Designing a minibinder against a DUF3052 family protein

The target is a DUF3052 family protein from Actinomycetota, or possibly one domain of it. Its site combines an arginine-rich helix with the exposed edge of a beta sheet. Every structure and binding outcome here comes from computer prediction, with nothing measured in an assay.

Target sequence: MFVTERVRLERRLARLVAAIEPDGMIWVAWPKKAARVPTDVTEDVVRELALAAGVVDVKVCAIDATWSGLKLVVRVADRRR

Starting binder, 83 residues: SEYEEEYEKKMKEFKEEHKDDPKMRKLAKKALEKAFKILGNPKAFEKLLKKVKKINKLLAQMIELMLKAKENGVFVFQNPGLQ

A model of the two together, with the target as the first chain:
């Protein structure tokens, strides 16, 4: 079975969203393009996977010179317990 | 990464251990969010970790796992809610 970083992120995100409390949050970190780390995960990929999983981005966070982070939360309309 | 899996396991343990302790859950939310935001600042991170170690061993272990996961690529974590 072959698994990429994108597929791993997708699966993990889906699992976390299923278990998340309505006012909880998820943080995702990935390397910036300038870091030249081999990965198939970019900011656009993270946003795409988040939308598909039912969470929305609320804040981009610069962790350091080589890493970006994104804060994800459950959509307000979906916060029903 | 295996660090993310271990983090999730410890989060489950933390939530069960503190299910009747909303004060500790609120503290954990703040500490984990702070730790994530300062992962790129070793001095601030070490100071936070040192403080948290005195408060809750499991929470400190989760913070340590964030740093390890950062060293190994793309990573994702859950923060607990306040409800």

The binder's first helix faces the target's arginines, its second lies across the sheet, and a short strand pairs with the target's Met25, Trp27 and Ala29. Each variant mutates the working design, the best so far.

Changing glutamate 4 to arginine and glutamate 8 to lysine is expected to weaken binding greatly. The glutamates formed salt bridges with the target's Arg8, Arg12 and Arg15. The variant finds no reliable placement, probably because positive charges now face one another.

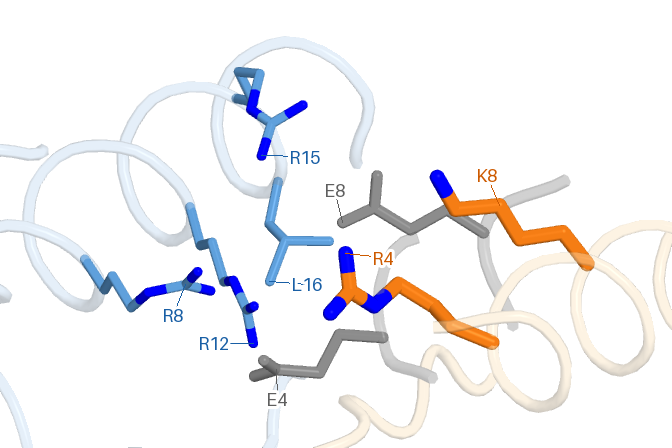
Glutamate 4 to arginine and glutamate 8 to lysine near target Arg8, Arg12 and Arg15, with old side chains gray, new ones orange and target residues blue. Only one of the repeated predictions is pictured each time, with dashes for its possible hydrogen bonds; the text counts only contacts that most of the models share.

Against the working design, valine 76 to alanine with phenylalanine 77 to isoleucine confers improved predicted binding. On the binder's strand, alanine gives up valine's contacts with the target's Leu9, Leu16 and Val28, but its backbone hydrogen-bonds to Arg12. Isoleucine keeps the backbone pairing with target Trp27 and also nestles against it. Its branched shape suits strands, though either mutation could be responsible. Both carry forward.

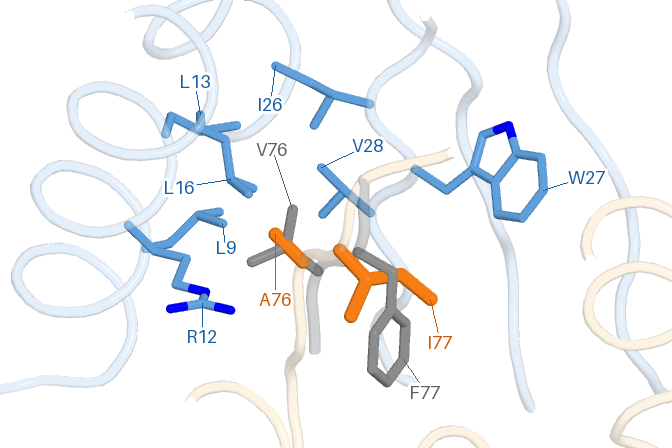
Valine 76 to alanine and phenylalanine 77 to isoleucine near target Arg12, Leu16 and Trp27.

Bearing glutamate 33 to aspartate and proline 80 to threonine, the binder is predicted to bind far less strongly. In the second helix, aspartate keeps the salt bridge to target Lys71 and adds a hydrogen bond to Trp27, but the binder shifts. Threonine loses proline's faint contacts and may loosen the loop.

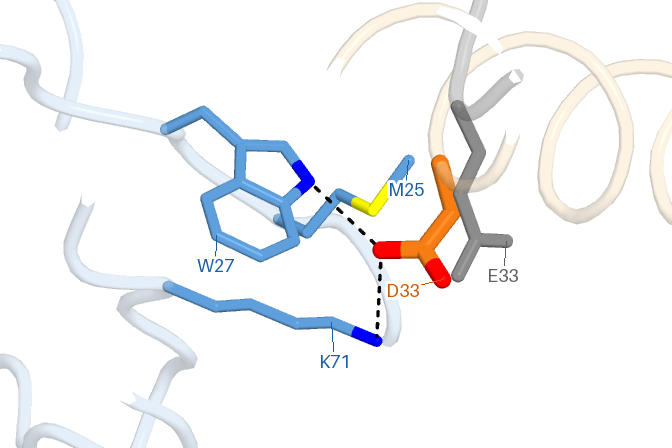
Glutamate 33 to aspartate near target Met25, Trp27 and Lys71.

Mutating glutamate 5 to aspartate and lysine 37 to glutamate is expected to improve binding. The binder's Lys37 sat beside the target's Lys71, and glutamate turns that repulsion into a salt bridge. This is the likelier explanation, since aspartate keeps the bridge to target Arg12 but loses Arg15. Both join the working design.

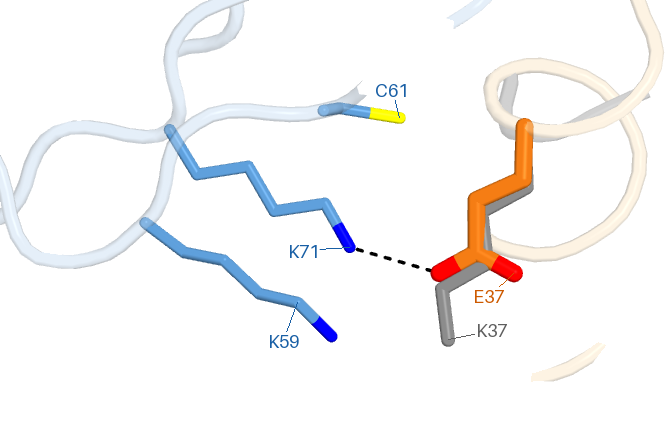
Lysine 37 to glutamate near target Lys59, Cys61 and Lys71.

Compared with that design, isoleucine 38 to serine with glutamine 78 to phenylalanine gives much poorer predicted binding. Binder position 38 has no lasting target contact either way. On the strand, glutamine rested against target Ile20, whereas phenylalanine pairs its backbone with Trp27 as the binder moves, suggesting the strand has slipped.

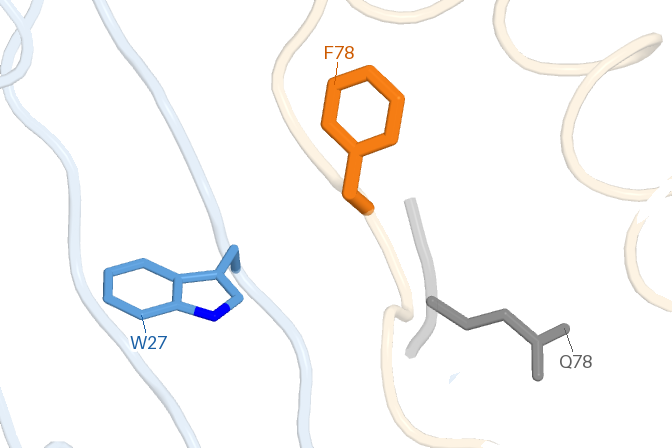
Glutamine 78 to phenylalanine near target Trp27, with the old binder overlaid on the new pose.

With leucine 27 to lysine and glutamine 78 to phenylalanine, the binder is predicted to bind far more weakly. Binder position 27 stays out of steady contact, while phenylalanine trades the target's Ile20 for Trp27. The ring may fit poorly here, although it is never tested alone.

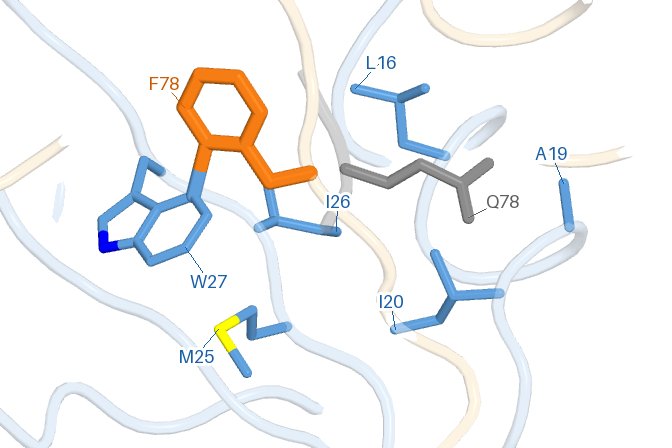
Glutamine 78 to phenylalanine near target Ile20, Met25 and Trp27.

Changing lysine 70 to histidine and valine 74 to serine is expected to weaken binding sharply. In the fourth helix, histidine reduces the salt bridge with target Asp64 to a hydrogen bond. In the following loop, serine abandons valine's nonpolar contacts with target Trp30 and Val41 and hydrogen-bonds to Trp67. Either loss could explain why the binder shifts.

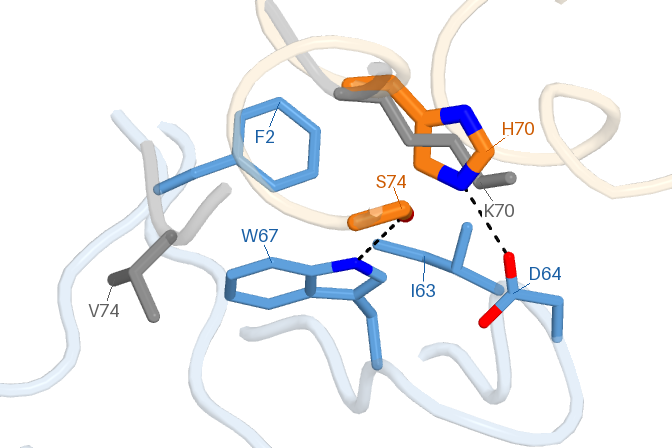
Lysine 70 to histidine and valine 74 to serine near target Asp64 and Trp67, with the old binder overlaid on the new pose.

Relative to the working design, lysine 70 to valine with leucine 82 to methionine greatly diminishes predicted binding. Methionine preserves the tail's backbone hydrogen bond to target Asp23. Valine still touches target Trp67 but cannot pair with Asp64, making the missing charge the likelier cause.

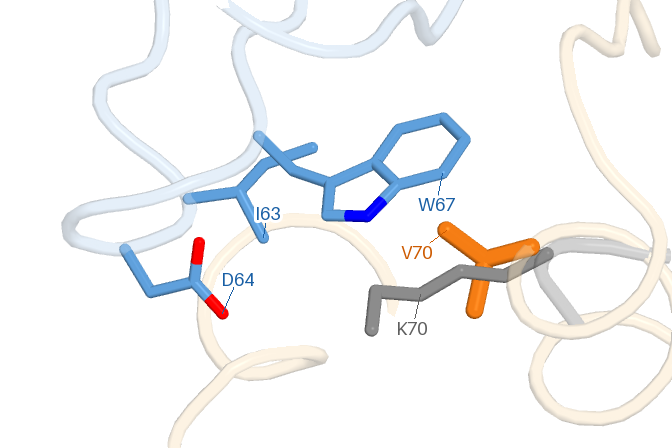
Lysine 70 to valine near target Ile63, Asp64 and Trp67.

Carrying glutamate 4 to aspartate and leucine 32 to arginine, the binder is predicted to bind much less strongly. The shorter acid leaves target Arg12 for Met1 and Phe2 as the binder repositions. Arginine still lies against target Trp27, but brings positive charge where leucine was nonpolar. The salt bridge from binder Glu37 to target Lys71 also disappears.

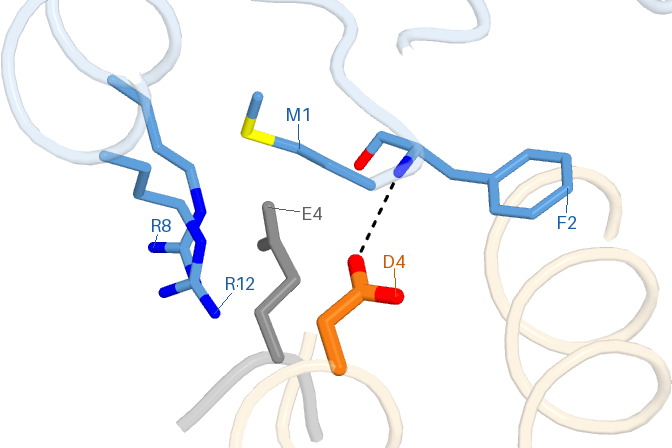
Glutamate 4 to aspartate near target Met1, Phe2, Arg8 and Arg12.

Mutating leucine 39 to alanine and phenylalanine 75 to tryptophan is expected to weaken binding substantially. Binder position 39 only grazes target Ile63 either way. On the strand, tryptophan stays paired with target Ala29 but loses phenylalanine's contact with Trp67, perhaps because the larger ring fits badly.

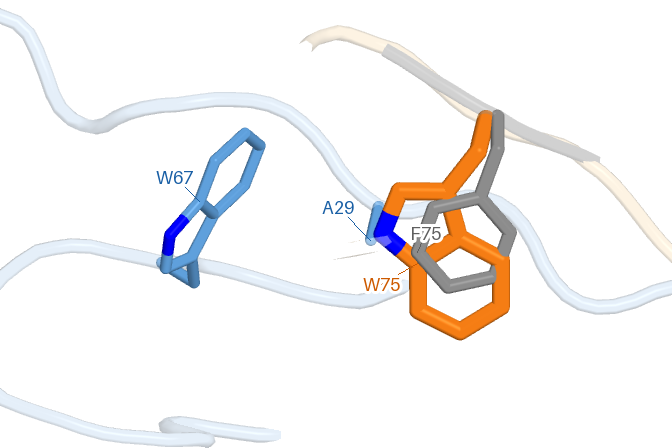
Phenylalanine 75 to tryptophan near target Ala29 and Trp67.

Judged against the working design, methionine 66 to arginine with glutamine 83 to arginine confers far weaker predicted binding. The old residues merely brushed the target's Trp27 and Asp23, and neither arginine finds a firm partner. The binder shifts, but these faint contacts do not explain the loss.

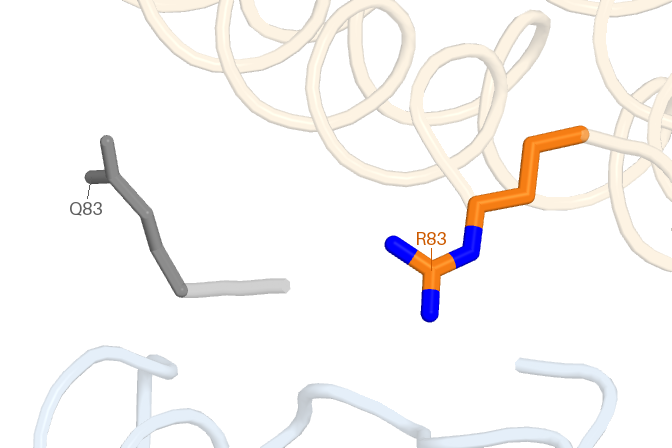
Glutamine 83 to arginine, with the old binder overlaid on the new pose and no target residue close enough to draw.

Bearing glutamate 4 to alanine and lysine 15 to methionine, the binder is predicted to bind less strongly. These first-helix residues formed salt bridges with the target's Arg12 and Glu21, respectively. The neutral replacements cannot, which plausibly accounts for the decline.

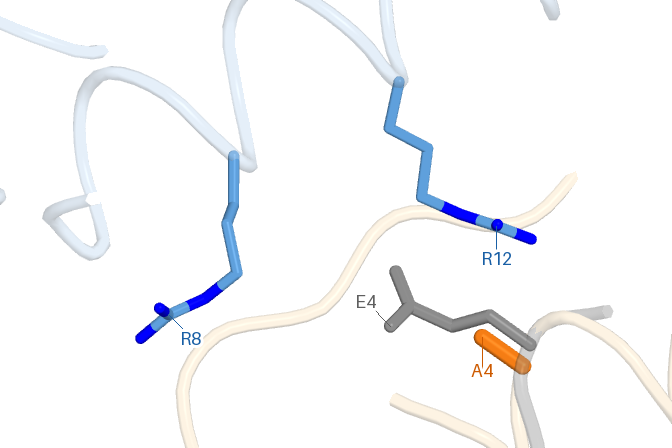
Glutamate 4 to alanine near target Arg8 and Arg12.

Changing aspartate 5 to glutamate and isoleucine 77 to phenylalanine is expected to weaken binding greatly. Both restore starting residues. Glutamate regains target Arg15, while phenylalanine keeps the backbone pairing with target Trp27 but loses the close fit against it. That suggests isoleucine matters, without isolating it.

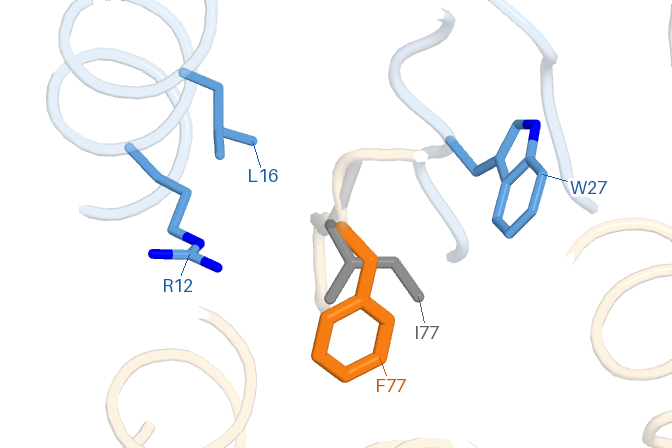
Isoleucine 77 to phenylalanine near target Arg12, Leu16 and Trp27.

Against the working design, arginine 25 to glycine with lysine 70 to leucine gives much lower predicted affinity. Glycine removes the salt bridge to target Glu21 and may destabilize the second helix. Leucine keeps contact with target Trp67 but forfeits Asp64.

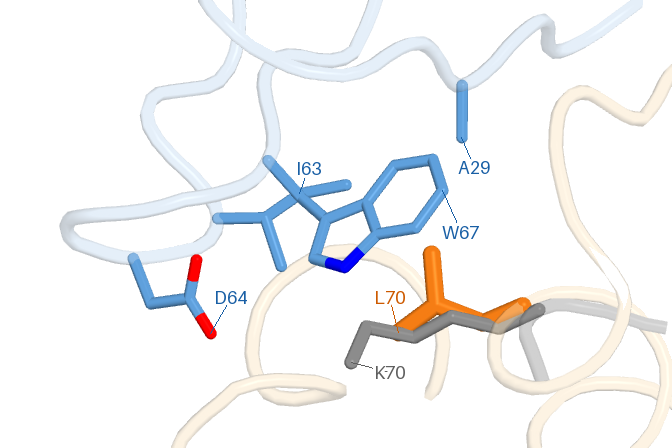
Lysine 70 to leucine near target Ile63, Asp64 and Trp67.

With glutamate 37 to tryptophan and glycine 73 to asparagine, the binder is predicted to bind far less strongly. Tryptophan spreads over the target's Trp27, Cys61, Ile63 and Gly69, yet sacrifices the Lys71 salt bridge. Asparagine reaches target Val37 and may distort the loop, since neighboring binder Val74 lets go of target Glu5.

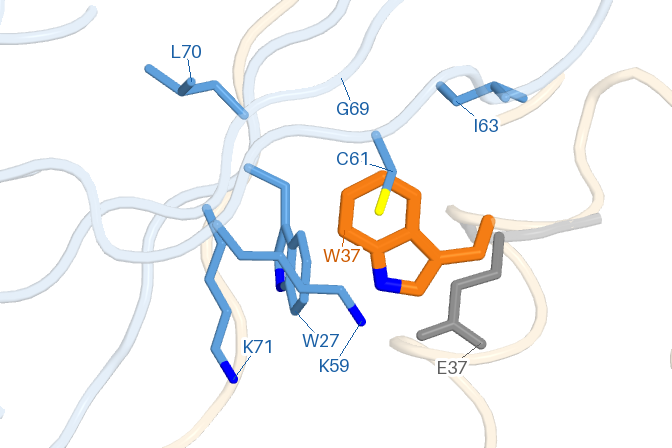
Glutamate 37 to tryptophan near target Trp27, Cys61, Ile63 and Lys71.

Mutating valine 52 to threonine and proline 80 to leucine is expected to weaken binding severely. Neither new residue holds a target contact, and proline only skimmed the target's Glu21 and Gly24. Direct contacts explain little, though proline may help shape the binder's tail.

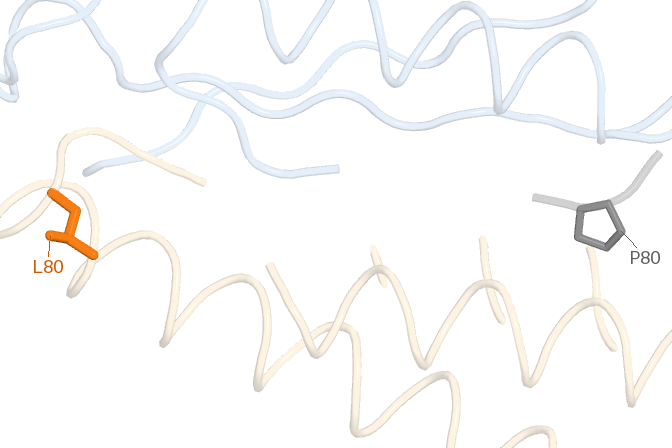
Proline 80 to leucine, with the old binder overlaid on the new pose and no target residue close enough to draw.

Compared with the working design, lysine 70 to leucine with isoleucine 77 to valine greatly reduces predicted binding. Leucine again loses target Asp64. Valine maintains the strand pairing but no longer presses against target Trp27, suggesting that branching alone may be insufficient.

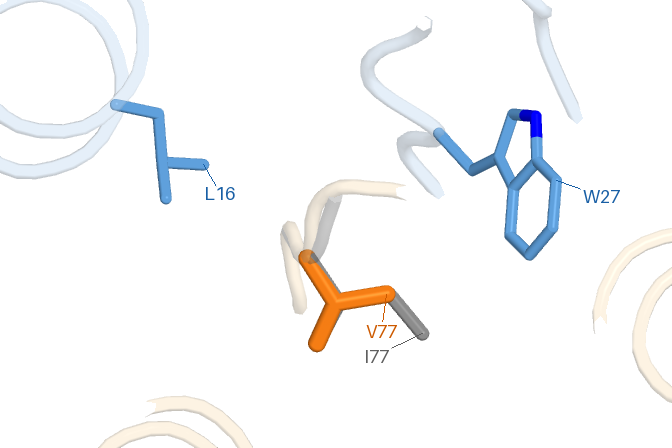
Isoleucine 77 to valine near target Leu16 and Trp27.

The best design overall carries Asp5, Glu37, Ala76 and Ile77. Its interface is modelled with confidence, and it is predicted to bind far better than the starting binder.

Final binder: SEYEDEYEKKMKEFKEEHKDDPKMRKLAKKALEKAFEILGNPKAFEKLLKKVKKINKLLAQMIELMLKAKENGVFAIQNPGLQ

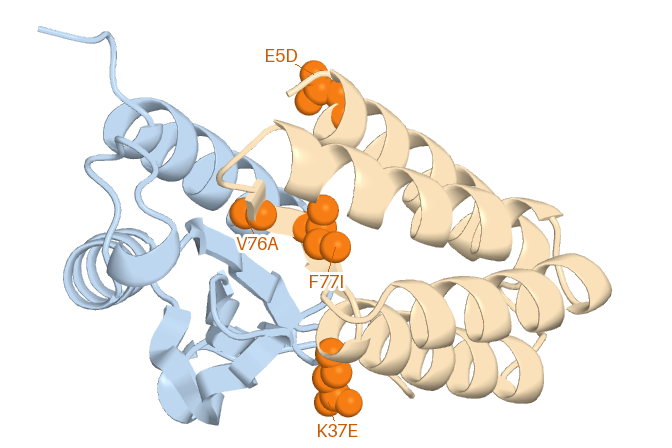
The final complex, with the target pale blue, the binder pale orange and side chains that differ from the start as orange spheres.

Because mutations came in pairs, individual preferences remain inferences. The predictions favor a binder strand paired with the target's sheet edge, with Phe75 against target Trp67, a small Ala76, Ile77 against target Trp27 and Gln78 beside target Ile20. The binder's Leu32 and Phe36 cover the sheet, while its Val74 supplies nonpolar contact with target Trp30 and Val41.

Around this core, the predictions favor complementary charges: binder Glu4 and Asp5 for target Arg12, binder Glu33 and Glu37 for target Lys71, binder Lys15 and Arg25 for target Glu21, and binder Lys70 for target Asp64. They disfavor positive charges facing the target's arginines or Lys71, larger rings on the binder's strand, and replacing its Lys70 or Pro80.